Design review: a two-helix binding face on sulfide:quinone oxidoreductase

The target is sulfide:quinone oxidoreductase from Aquamicrobium, and the chain used here may be only one domain of it.

Target sequence: MWPFSLFGQPRKVHINLRHERFATANQIRPEDIPMLAEQGYAAVICVRPDNEQPNQPTFEEIAGEARKHGMKAFYIPVSSVPTVDQAERFKKVMANIDGPVLGYCRSGTRAAILYSLLER

The binder is a 93-residue helical minibinder.

Starting design: QEERRARRAARAILRFFVDAIESLEEGEVLSEERIRRAAARALAQQSENAGAAVEILRREYGPVFRGQNEEVFASFRRFLDLTEELEERRRRQ

This is the structural model for those sequences.
């Protein structure tokens, strides 16, 4: 067994509160899910397309771990600036979640832009 | 009609800023050179006056990036300023 993170620096999850029901974050990993569940997040929304970077967790890896902790997981991949259709899907997803939601991408930026389209 | 064109241009310009931010390493801040390069690339894709598009971006996305962090917000403001500067220089030539 060889270490999978031997070449990496310790990473941190940076959570930015946008609203009492929505926060954004940089890339999360499956091992972050237990802490997010304990903090009361009802769902995660992956805004980062799979395969953007080597060693990036897939959406399914995150969703699998979320399910173990009673969290919903949704995939709304945005490659750059969200489209109107992506904003409409985001709106529908948010309407069907009861509780706080965490949206993430690489830096949180795309998730923040996506959320801003609801406020318009 | 003009509003629709300005909004399309704003989204096109914004993409270059977002791409630049998403290329950063953890903890990295965009350098002046990288911001200027992103602005130049954004303007190269625009045959029309970018002024209306920049106004839309400043009004509608300034708060979004301010909520991200101060460094991203400062970079965004600089990106918009440089886009306007470069457009003005292009018009004078």
């Amino acid at each position: 067994m060889w270490p999978f993170s031997l070449f990496g620096q310790p990473r941190k999850v940076h959570i930015n509160l946008r609203h009492e029901r929505f926060a954004t974050a940089n890339q999360i990993r499956p091992e972050d899910i237990p802490m997010l569940a304990e903090q009361g997040y009802a769902a995660v929304i992956c805004v980062r397309p799979d395969n953007e970077q080597p060693n990036q967790p897939t959406f399914e890896e995150i969703a699998g771990e979320a399910r173990k902790h009673g969290m919903k997981a949704f995939y709304i991949p945005v490659s750059s600036v969200p489209t109107v259709d992506q904003a409409e899907r985001f709106k529908k997803v948010m309407a069907n979640i009861d509780g706080p939601v965490l949206g993430y991408c690489r830096s949180g930026t795309r998730a923040a832009i996506l959320y801003s389209l609801l406020e318009r | 009609q003009e509003e629709r064109r300005a909004r399309r241009a704003a989204r096109a310009i914004l993409r270059f800023f977002v791409d630049a931010i998403e290329s950063l390493e953890e903890g990295e801040v965009l350098s002046e050179e990288r911001i200027r390069r992103a602005a130049a690339r954004a303007l190269a894709q625009q045959s029309e006056n970018a002024g209306a598009a920049v106004e839309i971006l400043r009004r509608e996305y300034g708060p979004v990036f301010r909520g991200q962090n101060e460094e991203v917000f400062a970079s965004f403001r600089r990106f918009l300023d440089l886009t306007e500067e470069l457009e003005e220089r292009r018009r004078r030539q």

Everything said here about structure and binding comes from computation; nothing has been measured at the bench.

The site on the target combines a helix, running from T109 to L117, with neighboring loops and a strand. Four arginines, R18, R106, R110 and R120, give it a strong positive character. Between them lie small or greasy residues: V81, A112, I113 and L117. The binder covers this surface with its helices 1 and 3. In the starting model, L14 and V18 on helix 1 rest on V81, D19 hydrogen-bonds to S80, and E22 pairs with R110. On helix 3, E60 pairs with R120, Y61 also meets R120, V64 and F65 cover I113, and Q68 reaches R18 and the backbone of S107.

Each variant below is built on the parent, meaning the best design so far.

1. The first variant combines V18L on helix 1, E26K in the loop after it, and E60I on helix 3. With V18L+E26K+E60I, the binder is expected to bind far less tightly, so the parent stays. In the parent, V18 sits on S80 and V81, E26 lies only near K12 and H14, and E60 forms a salt bridge with R120. The variant's model gives no reliable placement for any of the three new residues. One likely factor is E60I, since isoleucine has no charge to offer R120.

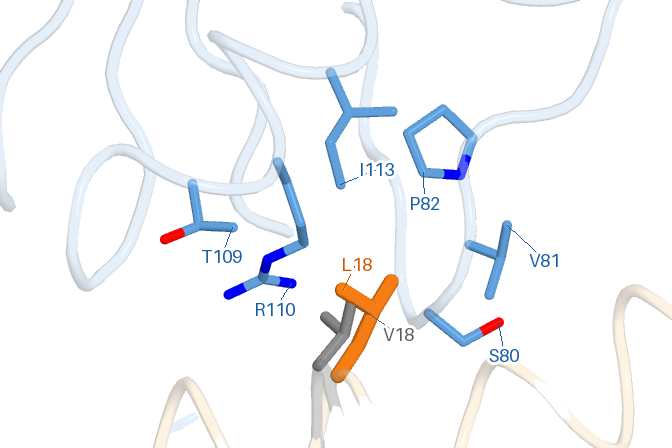
V18L, with the old side chain in gray, the new one in orange and target residues including S80, V81 and I113 in blue. In every panel, a dashed line is a polar contact in that particular model; the discussion ignores those that don't recur across predictions.

2. This variant carries R15N on helix 1 with Y61Q and Q68L on helix 3. Outcome of R15N+Y61Q+Q68L: predicted to destabilize the complex with the target by a wide margin, and the parent is kept. N15 actually gains hydrogen bonds to S80 and the backbone of V81. On helix 3, however, Q61 loses the hydrogen bond and close packing Y61 had with R120, and L68 lies against R18, G108, T109 and A112 without Q68's hydrogen bonds. Leucine cannot replace those polar contacts, which probably contributes to the loss.

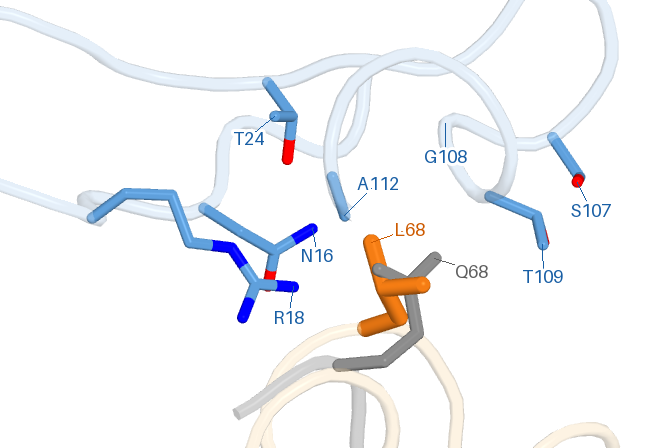
Q68L beside target residues R18, S107, T109 and A112.

3. Here R11M on helix 1 is paired with A40G on helix 2. If R11M+A40G is applied to the binder, predicted binding will stay about flat, and the parent is not replaced. R11 only grazes V81, whereas M11 settles against it, and the neighboring R15 now does so too. Position 40 has no steady contact with the target before or after. The extra contact with V81 brings no clear predicted gain, and the contacts do not show why.

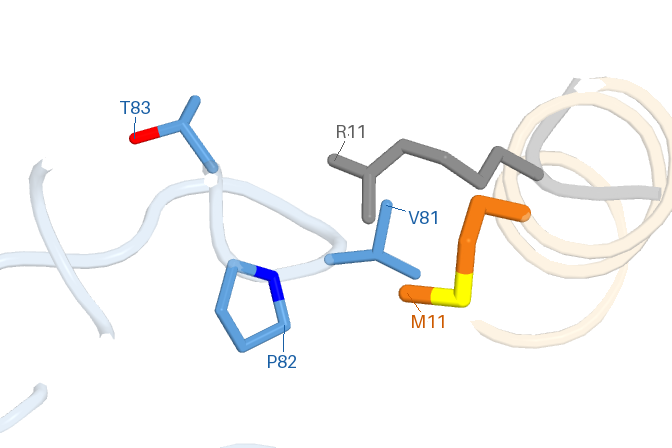
R11M near target residues V81, P82 and T83.

4. Two neighbors on helix 1 change, E22D and S23T, along with F65E on helix 3. Binding of this binder to the target, given E22D+S23T+F65E, is predicted to drop sharply; the parent carries on. E22 held R110 through a salt bridge and also hydrogen-bonded to S107, S23 sat at the edge near R106, and F65 covered I113. None of the replacements has a dependable position in the model. A charged glutamate is a poor match for greasy I113, so F65E is a plausible contributor, though the three edits cannot be separated.

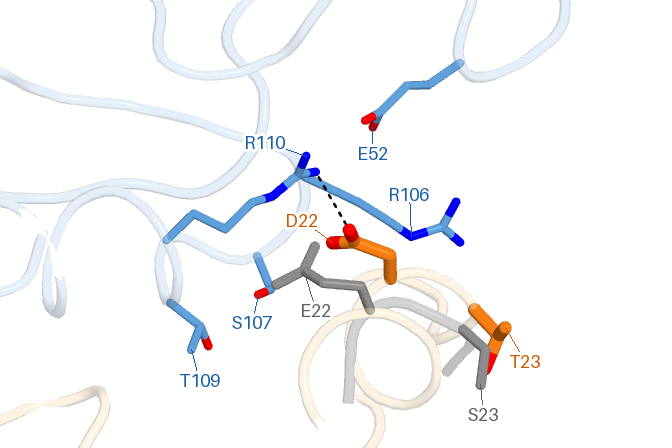
E22D and S23T near target residues R106, S107 and R110.

5. This variant joins L14W on helix 1 to E26Q in the following loop. Taken together, L14W+E26Q appears to disfavor binding strongly in the predictions, leaving the parent in place. L14 rests on V81, while E26 has only slight contact with K12 and H14. The variant's interface cannot be placed with confidence. Tryptophan is much bulkier than leucine and may not fit the space over V81; that makes L14W the likelier cause, but not a proven one.

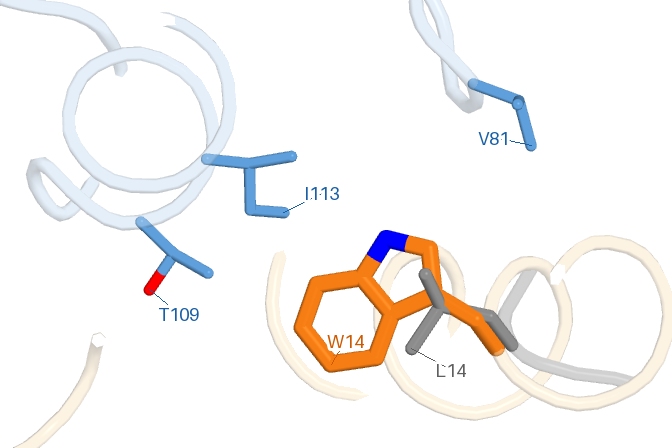
L14W near target residues V81, T109 and I113.

6. D19L and E22Q sit one helical turn apart on helix 1. With D19L+E22Q, the binder is expected to bind less tightly, and the parent remains. D19's hydrogen bond to S80 disappears, and L19 merely brushes that serine. Q22 still packs on R110 and hydrogen-bonds to it, and its side chain also reaches the backbone of S79, but the salt bridge is gone. The loss of two negative charges beside an arginine-rich surface may explain the decline.

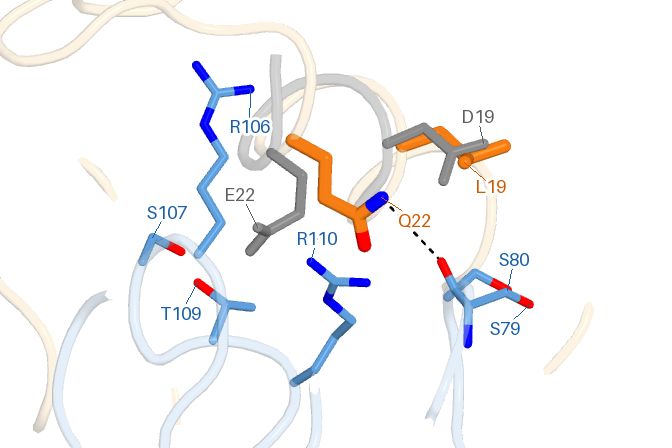
E22Q and D19L near target residues S79, S80, R106 and R110.

7. This variant changes L14N on helix 1, E25I in the loop and E60D on helix 3. Outcome of L14N+E25I+E60D: predicted to destabilize the complex with the target severely, so the parent is unchanged. L14 covers V81, E25 lies at the margin near R106, and E60 pairs with R120. None of the new side chains can be placed reliably. Polar asparagine is a weak substitute for leucine against valine, which may be part of the problem.

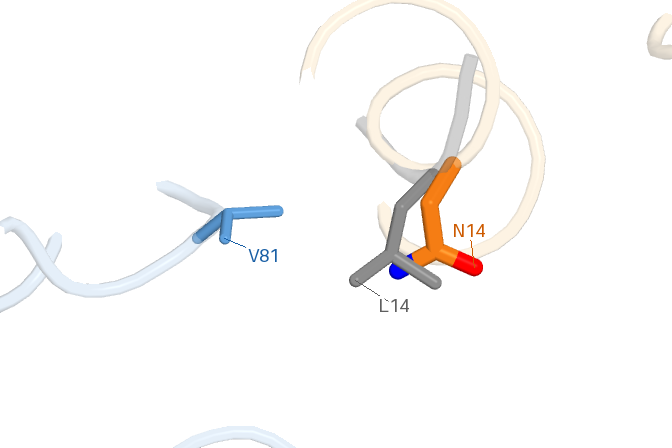
L14N laid onto the earlier design's pose, near target residue V81.

8. R15I on helix 1, E26L in the loop and V64A on helix 3 are tested together. If R15I+E26L+V64A is applied to the binder, predicted binding will go down greatly, and the parent holds. I15 gains packing on V81, and L26 stays marginal near H14. A64 keeps its backbone hydrogen bond to R18 and its contact with I113 but no longer packs on A112. Elsewhere, E22 loses its packing on R110 and Q68 its hydrogen bond to R18. Alanine's smaller side chain probably leaves the A112 side less well filled.

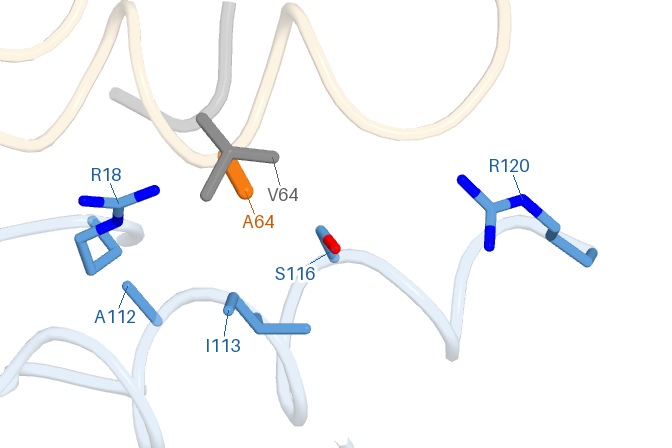
V64A near target residues R18, A112 and I113.

9. R7F and R11M lie on helix 1, and R77Q on helix 4. Binding of this binder to the target, given R7F+R11M+R77Q, is predicted to rise, and all three replacements pass into the new parent. R7 had no steady contact; F7 packs on L117 and R120. M11 again covers V81, and L14 now also reaches I113. Y61 gains contact with S116, while E22 loses its packing on R110 and V64 its packing on I113. Position 77 touches nothing on either side of the change. F7's new greasy contact may well help, especially as R11M showed no clear gain beside A40G.

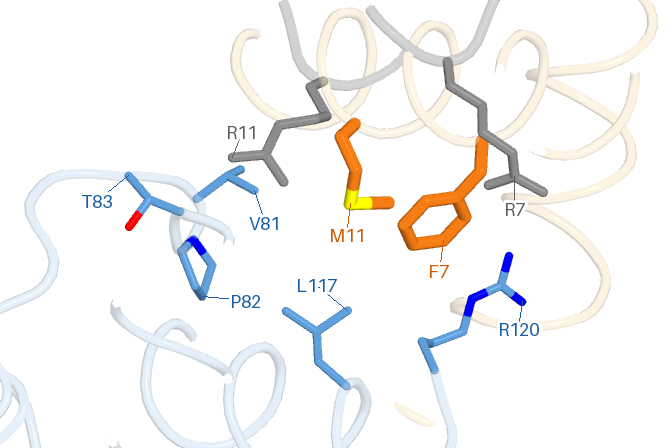
R7F and R11M near target residues V81, L117 and R120.

10. Two tyrosines enter this variant, E22Y on helix 1 and V64Y on helix 3. Taken together, E22Y+V64Y appears to disfavor binding strongly by prediction, and the parent is retained. E22 holds a salt bridge with R110 and a hydrogen bond to S107; V64 packs on A112 and uses its backbone to hydrogen-bond with R18. The model finds no trustworthy position for either tyrosine. Tyrosine lacks glutamate's negative charge, a likely handicap next to R110.

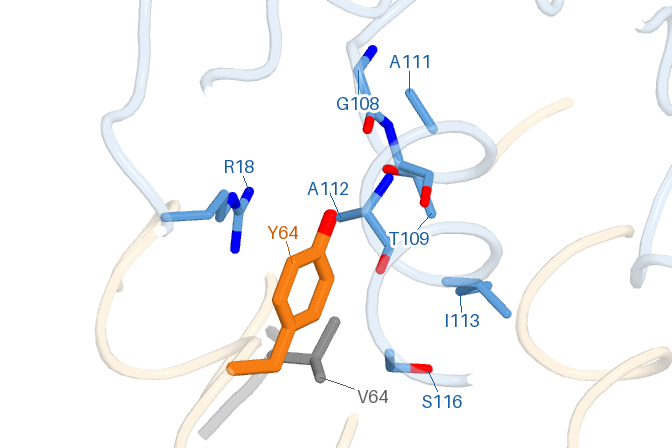
V64Y laid onto the earlier design's pose, near target residues R18, A112 and I113.

11. This variant makes two small changes on helix 1, M11L and E22D. With M11L+E22D, the binder is expected to bind far less tightly, so nothing is carried forward. L11 still covers V81. D22 keeps the salt bridge with R110 and adds a backbone hydrogen bond to R106, but the hydrogen bond to S107 is lost, as are Y61's contacts with S116. Aspartate is shorter than glutamate, which may matter here, yet the surviving contacts do not account for so large a predicted fall.

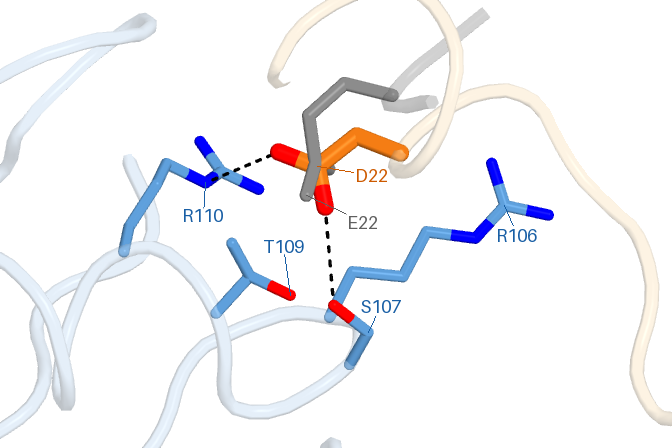
E22D near target residues R106, S107 and R110.

12. M11G and L14I alter neighboring turns of helix 1. Outcome of M11G+L14I: predicted to destabilize the complex with the target badly, and the parent stands. Both new residues have only marginal contact with V81, and L14's packing on I113 is lost. F7 also gives up L117 and R120, and Y61 its hydrogen bond to S116, although V64 regains I113. Glycine has no side chain with which to cover V81, a probable part of the cost.

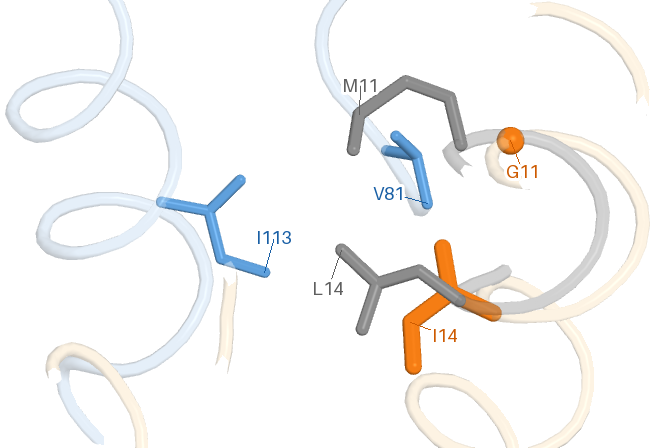
L14I and M11G near target residues V81 and I113.

13. M11A and L14D on helix 1 are combined with Q68F on helix 3. If M11A+L14D+Q68F is applied to the binder, predicted binding will go down steeply; the parent is kept. M11 and L14 cover V81, with L14 also touching I113, while Q68 hydrogen-bonds to R18 and the backbone of S107. The variant's contacts cannot be resolved with confidence. Aspartate's charge is ill suited to the greasy patch formed by V81 and I113, a reasonable partial explanation.

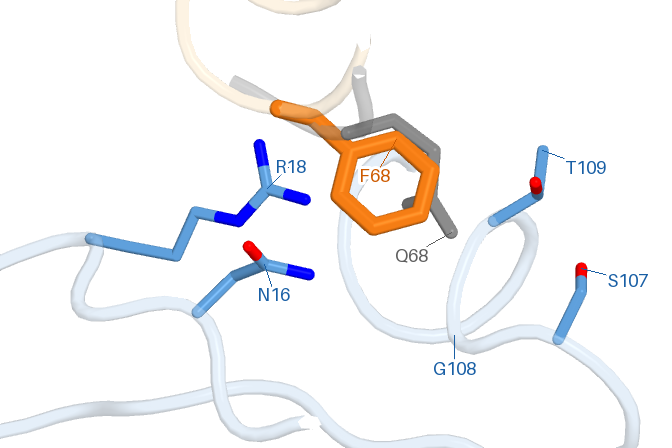
Q68F laid onto the earlier design's pose, near target residues R18, S107 and T109.

14. R15K on helix 1 is paired with Y61F on helix 3. Binding of this binder to the target, given R15K+Y61F, is predicted to rise, and both replacements join the new parent. K15 packs on V81, where R15 had leaned on S80. F61 gives up Y61's contacts with I113 and S116, including a hydrogen bond, and packs on L117. V64 regains I113, while E22 loses its hydrogen bond to S107. Phenylalanine's lack of a hydroxyl may suit L117 better, but the two edits are not tested apart.

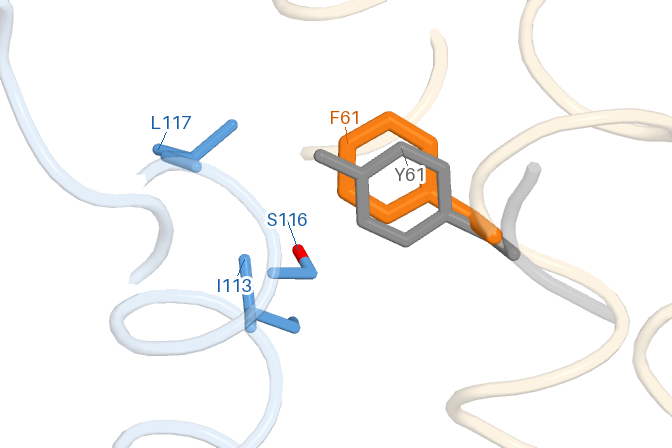
Y61F near target residues I113, S116 and L117.

15. D19F on helix 1 accompanies F61Y on helix 3, which restores the earlier tyrosine. Taken together, D19F+F61Y appears to disfavor binding in the predictions, and the parent stays. F19 packs on S80 but cannot keep D19's hydrogen bond. Y61 returns to I113 and S116 and leaves L117. E22 and L24 gain hydrogen bonds around R106 and S107, yet E22 loses its salt bridge with R106, V18 leaves V81 and V64 leaves I113. Swapping a small acid for a large aromatic at position 19 may be what disturbs helix 1.

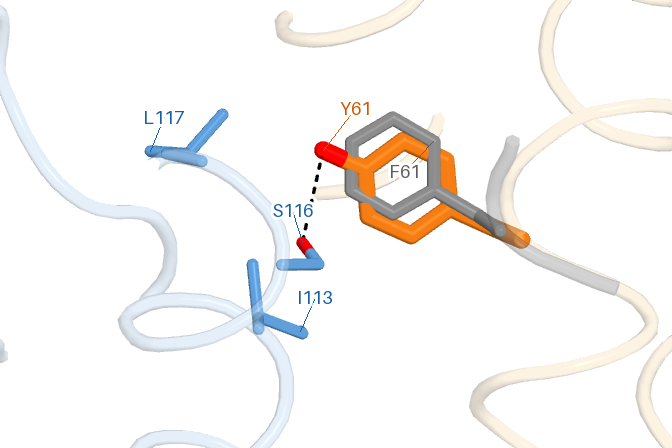
F61Y near target residues I113, S116 and L117.

16. This variant places F7E on helix 1 and E60G on helix 3. With F7E+E60G, the binder is expected to bind less tightly, and the parent is not displaced. E7 has no steady contact, so F7's packing on R120 is gone. G60 keeps only a backbone hydrogen bond to R120 in place of E60's salt bridge. E22 and L24 gain hydrogen bonds near R106, but E22's salt bridge there is lost. Removing the acid that faces R120 offers a simple, though unisolated, reason.

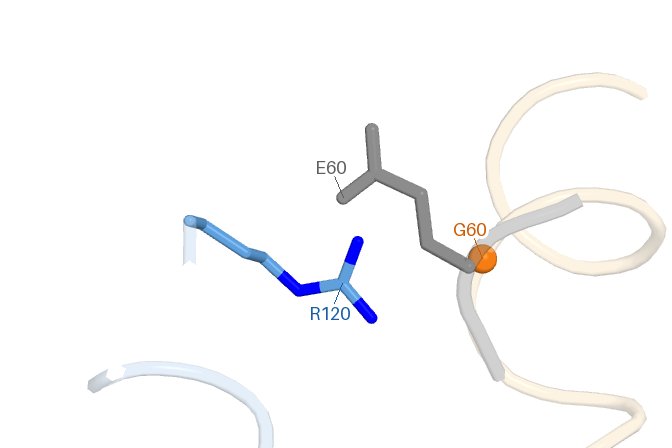
E60G near target residue R120.

17. The last variant repeats F7E and adds E22W, both on helix 1. Outcome of F7E+E22W: predicted to destabilize the complex with the target heavily, leaving the parent as it was. F7 packs on R120, and E22 forms salt bridges with R106 and R110. Neither replacement can be placed reliably. Tryptophan is large and uncharged, so it cannot answer those two arginines as glutamate does.

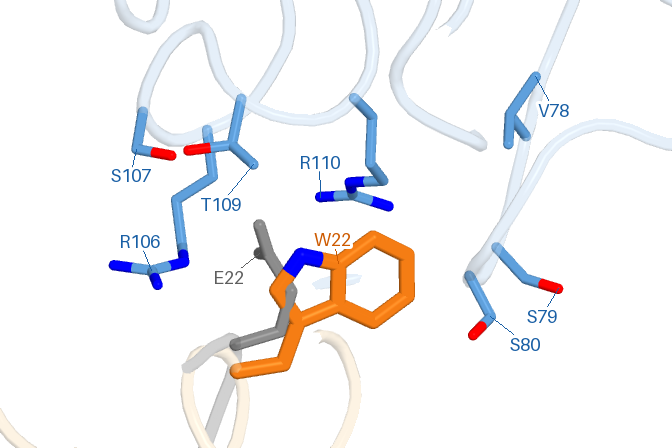
E22W laid onto the earlier design's pose, near target residues S80, R106 and R110.

The best design overall is therefore the parent set by variant 14: the starting design with R7F+R11M+R15K+Y61F+R77Q. It is predicted to bind better than the start, and its modelled interface is confident.

Final design: QEERRAFRAAMAILKFFVDAIESLEEGEVLSEERIRRAAARALAQQSENAGAAVEILRREFGPVFRGQNEEVFASFQRFLDLTEELEERRRRQ

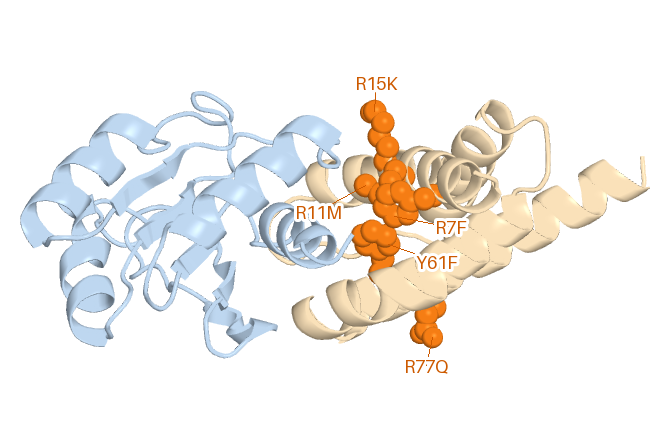
The whole final complex, with the target in pale blue, the binder in pale orange and the side chains that differ from the start as orange spheres.

What this target wants from a binder, as far as the predictions go, is acid for its arginines and well-fitted greasy side chains between them. On helix 1, glutamate at 22 looks central, facing R106 and R110: aspartate, glutamine, tyrosine and tryptophan all appear only in variants predicted to be worse, though always with other edits. Glutamate at 60 plays a similar part against R120, and aspartate at 19 serves S80; no replacement tried at either place is in a favored variant.

The greasy patch of V81, I113 and L117 favors leucine at 14, where tryptophan, asparagine, isoleucine and aspartate all accompany large predicted losses. Methionine at 11 and valine at 18 and 64 fill in around it, with phenylalanine at 65. Phenylalanine at 7 and 61 comes in with the two predicted gains, and the variants that remove either one fare worse. Lysine at 15 arrives with one of those gains, but its own share is unknown. Glutamine at 68 suits the polar corner at R18 and S107, where leucine and phenylalanine both appear in losing variants.

The predictions therefore favor keeping the acids at 19, 22 and 60, avoiding charge or excess bulk over V81 and I113, and avoiding purely greasy side chains at 68. Since every variant carries at least two edits, these are patterns rather than isolated effects, and single replacements at 7, 15, 22 and 61 would be the most informative next tests.